The target is an archaeal ArnR1-like winged helix-turn-helix domain-containing protein, or possibly one domain of it: MSKTELNEDQRSILKALYKLAEPSGCKAIGEASQLSWRSVMGKMRGLSSQGLVEKPEKGKYIISEKGKEEIS

The starting design is an 87-residue minibinder: SEEEEEEILEIIKRAFEESDGEDEAFENIADAIAARYEDDKALKRFVRALARNRDRLKGLIGEERVDRFIDFLDDFLDSLEAALKEE

Backbone model:
């Protein structure tokens, strides 16, 4: 367990990205995680800094391998 | 308005003082700014203006944080612009 400080919103985002299984924008992530897409935008830096998400395209995100391990 | 801007700047200062780390502070600031601007274009204008005013941010949050905060604001703008194009 590399990080025990993830809150429920961060975990919901990771689970949403896992379910979407493709590079996704904050609007799609917000719908899948039941968070406002503006709130999702503000949380992505923290997830990226922990290596849990990656940004393959401007404004699009995918779960990293480390992120998958965190929610498995 | 000028009153709204000063309120947001105070929120930024408090977020860095009260949060348990920069990532939490950045998240809280983004939430506060997003809550204040219902119009997406106004939100974009404000965040862009903030990201370009390094001297004011430096005075507010200090030299050690300012570049990382500007990087955060630029990432926020990228996501905002992408979301607006997705509609």

The site centers on the target's helical stretch from W37 to S49, with K27 and the loop around K58 nearby. It mixes positively charged side chains with nonpolar surface. Every structure and binding effect here is inferred by computation, not seen in an experiment. Each round mutates the binder, starting from the baseline, the best design so far.

## Round 1: A34S and D78E

What do A34S in helix 2 and D78E in helix 5 do? Computed binding goes up, and both stay. S34 keeps alanine's packing and backbone hydrogen bond with target R38. E78 still rests against target K58 and adds a salt bridge to target K55, probably through its longer reach. Binder E86 also gains contact with target G25 and K27.

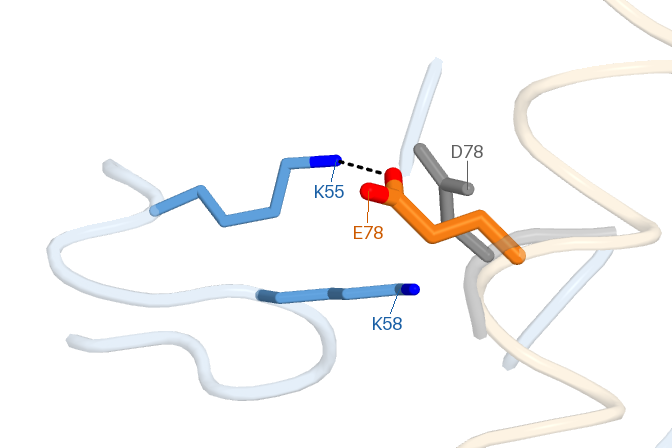
D78E near target K55 and K58, with the old side chain gray, the new one orange and target residues blue. Dashes in these pictures mark polar contacts in a single prediction; the discussion ignores those that don't recur across predictions.

## Round 2: I29V, D71E and F76L

How do I29V, D71E and F76L fare? They raise computed binding and join the baseline. Position 29 has no lasting target contact, 71 still only grazes target R45, and leucine replaces phenylalanine against target M41. Binder D75 loses its salt bridge to target R45, and binder S79 its hydrogen bond to target Y61, so the contacts don't explain the gain.

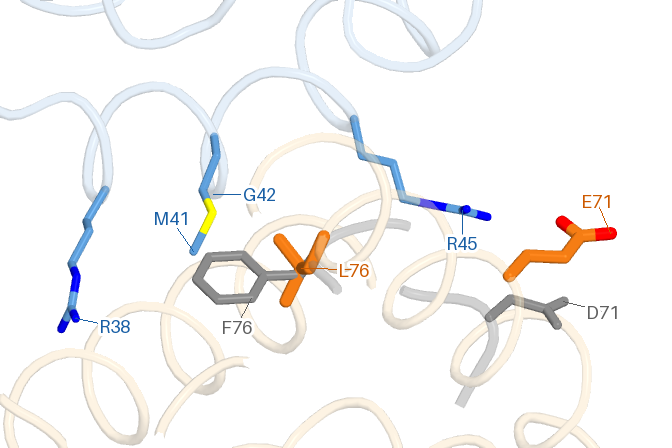
F76L and D71E beside target M41 and R45.

## Round 3: A30S

Does A30S in helix 2 matter on its own? Yes, computed binding rises, so it is kept. Alanine just brushes target G42, while serine also brushes target R38 and M41. Its small hydroxyl may fill the space a little better.

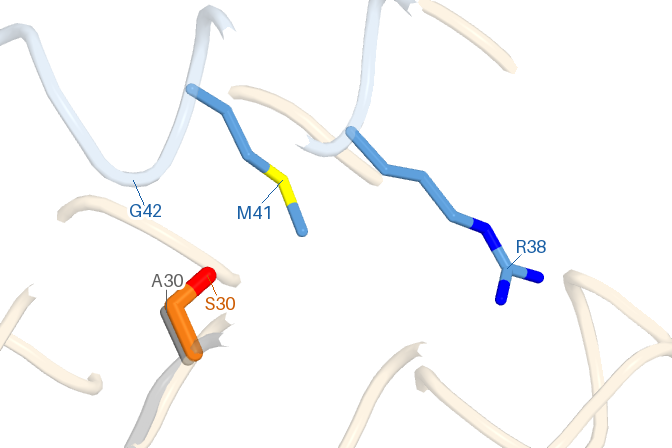
A30S beside target R38, M41 and G42.

## Round 4: E71K and E87A

What about E71K with E87A, at the binder's tip? Computed binding goes down, and both are dropped. In the current baseline, E71 pairs with target R45 and E87 with target K27. Both salt bridges vanish, and the new lysine sits near target K55, where repulsion is likely. Binder E22 and D23 pick up target R45, apparently without making up the difference.

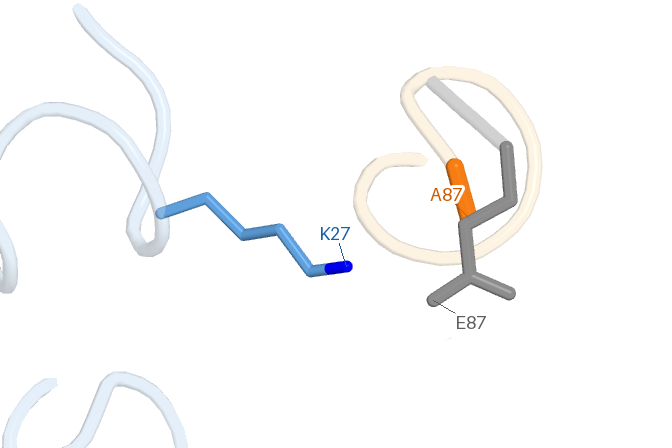
E87A beside target K27.

## Round 5: L84M

What does L84M in helix 5 do? Computed binding holds about level, so L84 remains. Neither hydrophobic side chain keeps in contact with the target.

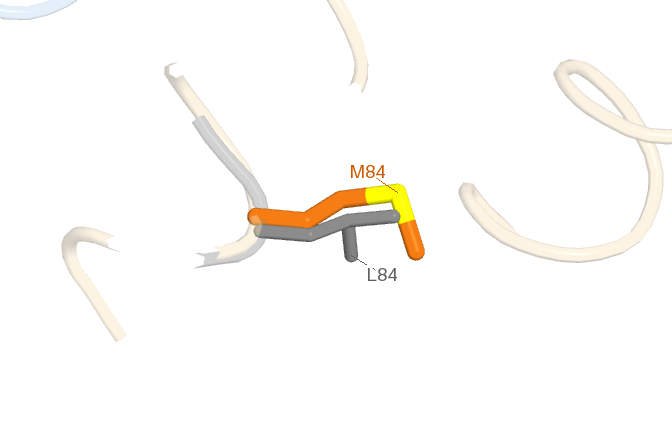
L84M, with no target residue close enough to show.

## Round 6: S30K and E78Q

How does the design take S30K and E78Q? Computed binding falls sharply, and neither is kept. The complex can't be modelled reliably, so only the old contacts offer clues. Lysine may crowd serine's spot near target R38, M41 and G42, and neutral glutamine can't form the salt bridge to target K55.

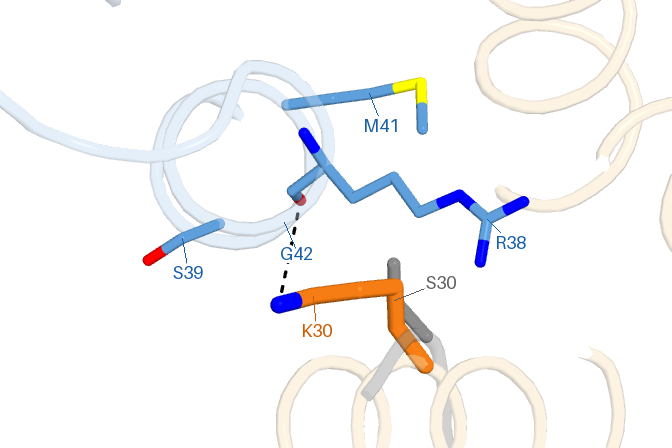
S30K beside target R38, M41 and G42.

## Round 7: E5V and E64A

What comes of E5V in helix 1 and E64A in helix 5? Computed binding declines, and the baseline stands. Neither position holds a target contact before or after, so the cause is unclear. A less negative binder might be less attracted to this positive site.

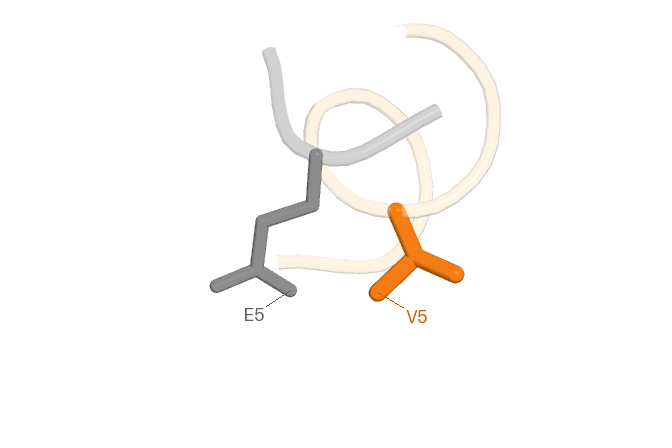
E5V, with no target residue near enough to draw.

## Round 8: F26G, D39E and E71D

Where do F26G, D39E and E71D lead? To a steep drop in computed binding, so they are discarded. No trustworthy arrangement of the complex emerges. In the baseline, F26 lies against target R45, E71 pairs with that arginine, and loop residue D39 skims target R38. Glycine removes the ring and tends to loosen helices, making it a plausible but unproven cause.

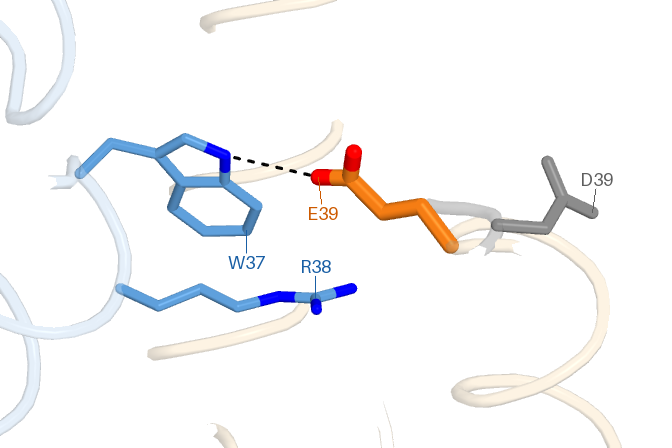
D39E near target W37 and R38.

## Round 9: F26I, E27W and S79A

What happens with F26I, E27W and S79A? Computed binding goes far down, and all are rejected. I26 gives up target R45 and merely grazes G42, and binder F72 loses that arginine too. W27 lies against target N7 and K43 but lacks glutamate's salt bridge to the lysine. A79 adds target W37 to its M41 contact, while binder E38 loses its backbone hydrogen bond to target R38.

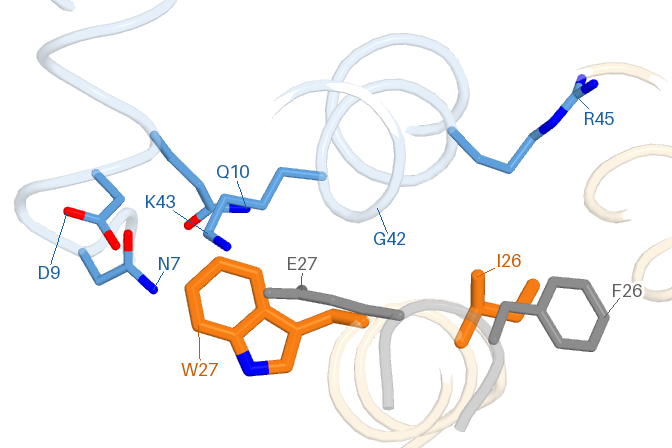
E27W and F26I near target N7, G42, K43 and R45.

## Round 10: D23F, L43Q and F72Y

How about D23F, L43Q and F72Y? Computed binding plunges, and the baseline is unchanged. The binder's placement is too uncertain to read new contacts. Phenylalanine can't reproduce the hydrogen bond from D23 to target S49, and may be too bulky beside target G46. The other mutations add polarity where L43 and F72 meet target R38 and R45, respectively.

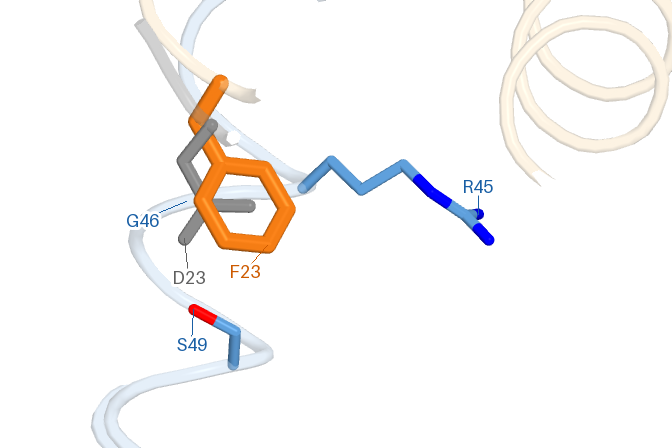
D23F beside target R45, G46 and S49.

## Round 11: D40L and D75Q

What follows from D40L in helix 3 and D75Q in helix 5? Computed binding goes down, so both aspartates stay. L40 still touches target W37 but forfeits the salt bridge to target R38. D75, which by now pairs with target K55, becomes a glutamine that only brushes it and R45. Target R45 also trades binder E71 for E22 and D23, with binder R68's like charge nearby. The lost negative charges probably matter.

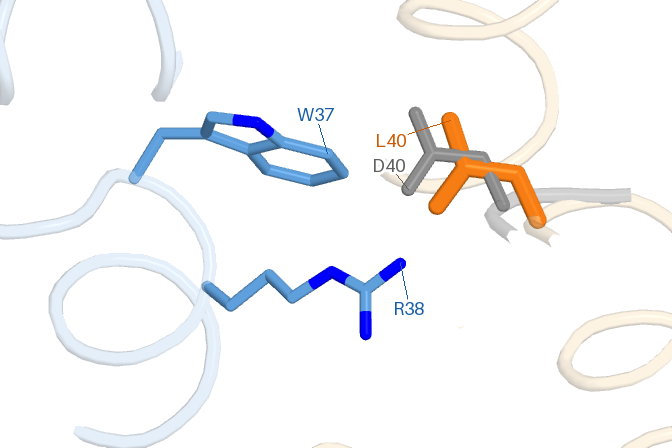
D40L beside target W37 and R38.

## Round 12: S79D and A83V

What do S79D and A83V bring to helix 5? Computed binding goes up, and the pair is carried forward. Serine lay against target M41, while aspartate also reaches target C26 and Y61, accepting a hydrogen bond from the tyrosine. Valine keeps alanine's contacts with target K27 and W37, with more nonpolar surface to offer. Either could contribute.

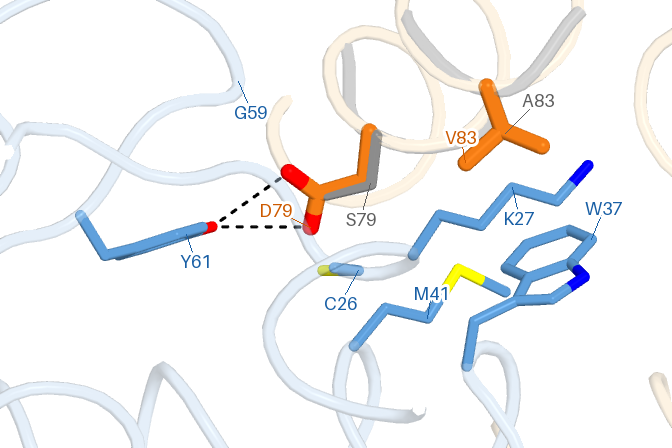
S79D and A83V among target C26, K27, W37, M41 and Y61.

## Round 13: L80V and A82Q

And L80V with A82Q, in the same helix? Computed binding climbs, making this the new baseline. The smaller V80 still meets target W37 and M41. Alanine hardly reached target G59, but glutamine rests on both G59 and K60, and its polar length may suit that loop. The gain comes despite binder D40 leaving target W37 and binder E87 losing its salt bridge to target K27.

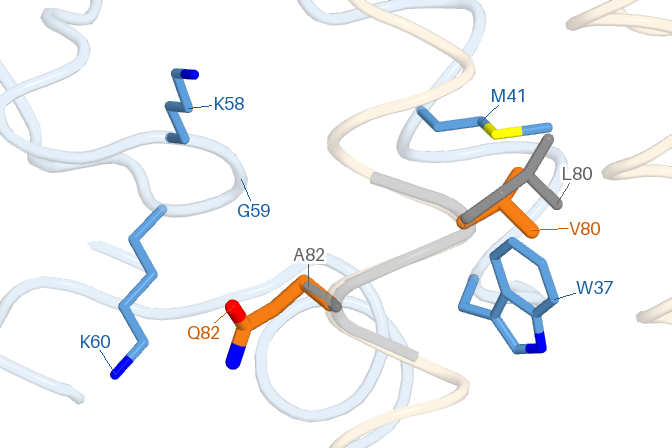
L80V and A82Q near target W37, M41, G59 and K60.

## Round 14: D23P, E38P and D79S

How do D23P, E38P and D79S turn out? Computed binding drops a long way, and none survives. P23 stays on target G46 but loses the hydrogen bond to S49, while P38 preserves the backbone bond to target R38. S79 trades target C26, M41 and Y61 for W37, and binder E78, V80 and Q82 lose contacts too, suggesting that helix 5 shifts.

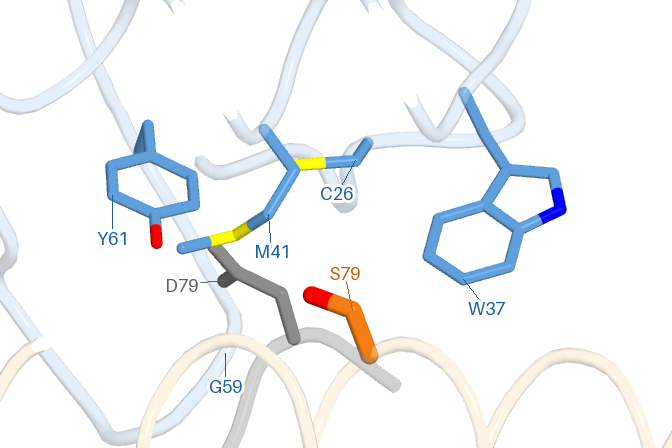
D79S near target C26, W37, M41 and Y61.

## Round 15: E22D, E27D and E78M

What is the effect of E22D, E27D and E78M? A large fall in computed binding rules them out. The shorter D22 no longer reaches target R45, and D27 pairs with that arginine instead of target K43. M78 keeps touching target K58 but has no charge for K55. Binder D23 also comes away from target G46 and S49.

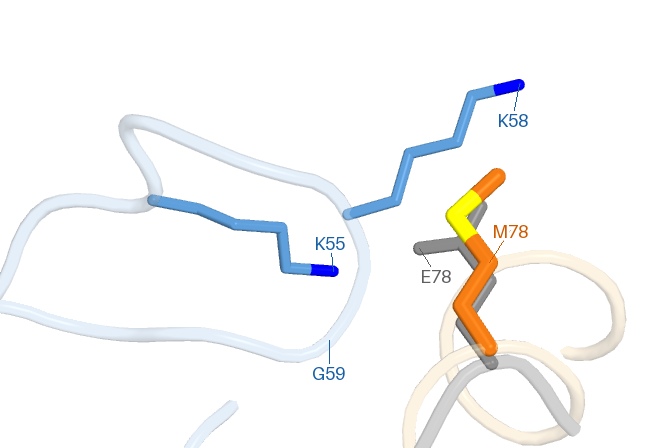
E78M near target K55, K58 and G59.

## Round 16: E27D, Y37F and L76F

What if E27D comes with Y37F and L76F? Computed binding goes down steeply, and the baseline holds. F37 keeps tyrosine's backbone hydrogen bond to target R38, though binder E38 loses its own, and F76 sits on target M41 as leucine did. Again D27 switches from target K43 to R45, and binder D23 leaves target G46 and S49. The repeat suggests that position 27 needs glutamate's length, though E27D is never tried alone.

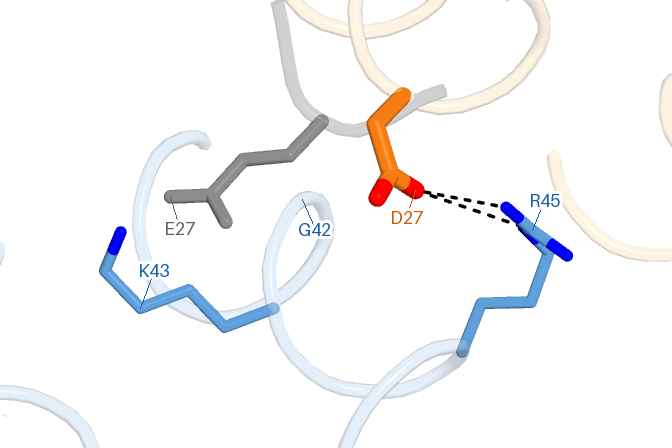
E27D near target G42, K43 and R45.

## What the target wants

The best design comes from round 13: SEEEEEEILEIIKRAFEESDGEDEAFENVSDAISARYEDDKALKRFVRALARNRDRLKGLIGEERVDRFIEFLDDLLEDVEQVLKEE

It carries I29V, A30S, A34S, D71E, F76L, D78E, S79D, L80V, A82Q and A83V. Its computed binding is far above the starting design's, and its interface is modelled with confidence.

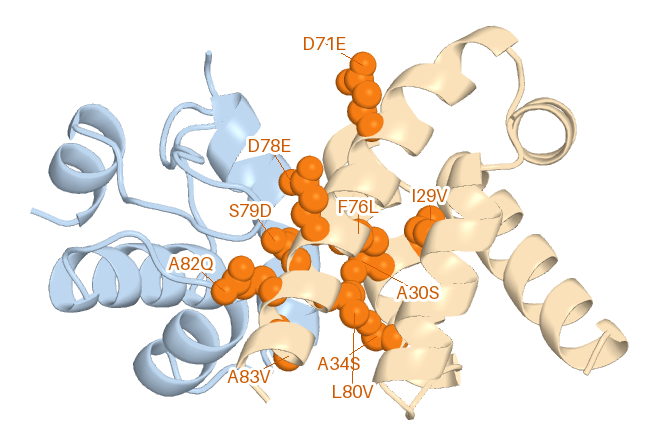
The final complex, with the target pale blue, the binder pale orange and side chains that differ from the start as orange spheres.

Most mutations came in groups, so individual preferences are tentative. The predictions favor acidic binder residues facing the target's positive charges: E22 at R45, E27 at K43, D40 at R38, and D75 and E78 at K55. They also favor hydrogen bonds from binder D23 to target S49, from binder D79 to target Y61, and backbone hydrogen bonds linking binder S34, Y37 and E38 to target R38.

For packing, they favor binder F26 and F72 on target R45, and binder L43 on target R38. Medium-sized hydrophobic side chains at binder 76, 80 and 83 cover target M41 and W37, with a small serine at 30 and a glutamine at 82 along the target's loop. They point away from neutralizing or reversing the interface acids, shortening binder E27, placing lysine at 30 and removing the ring at 26.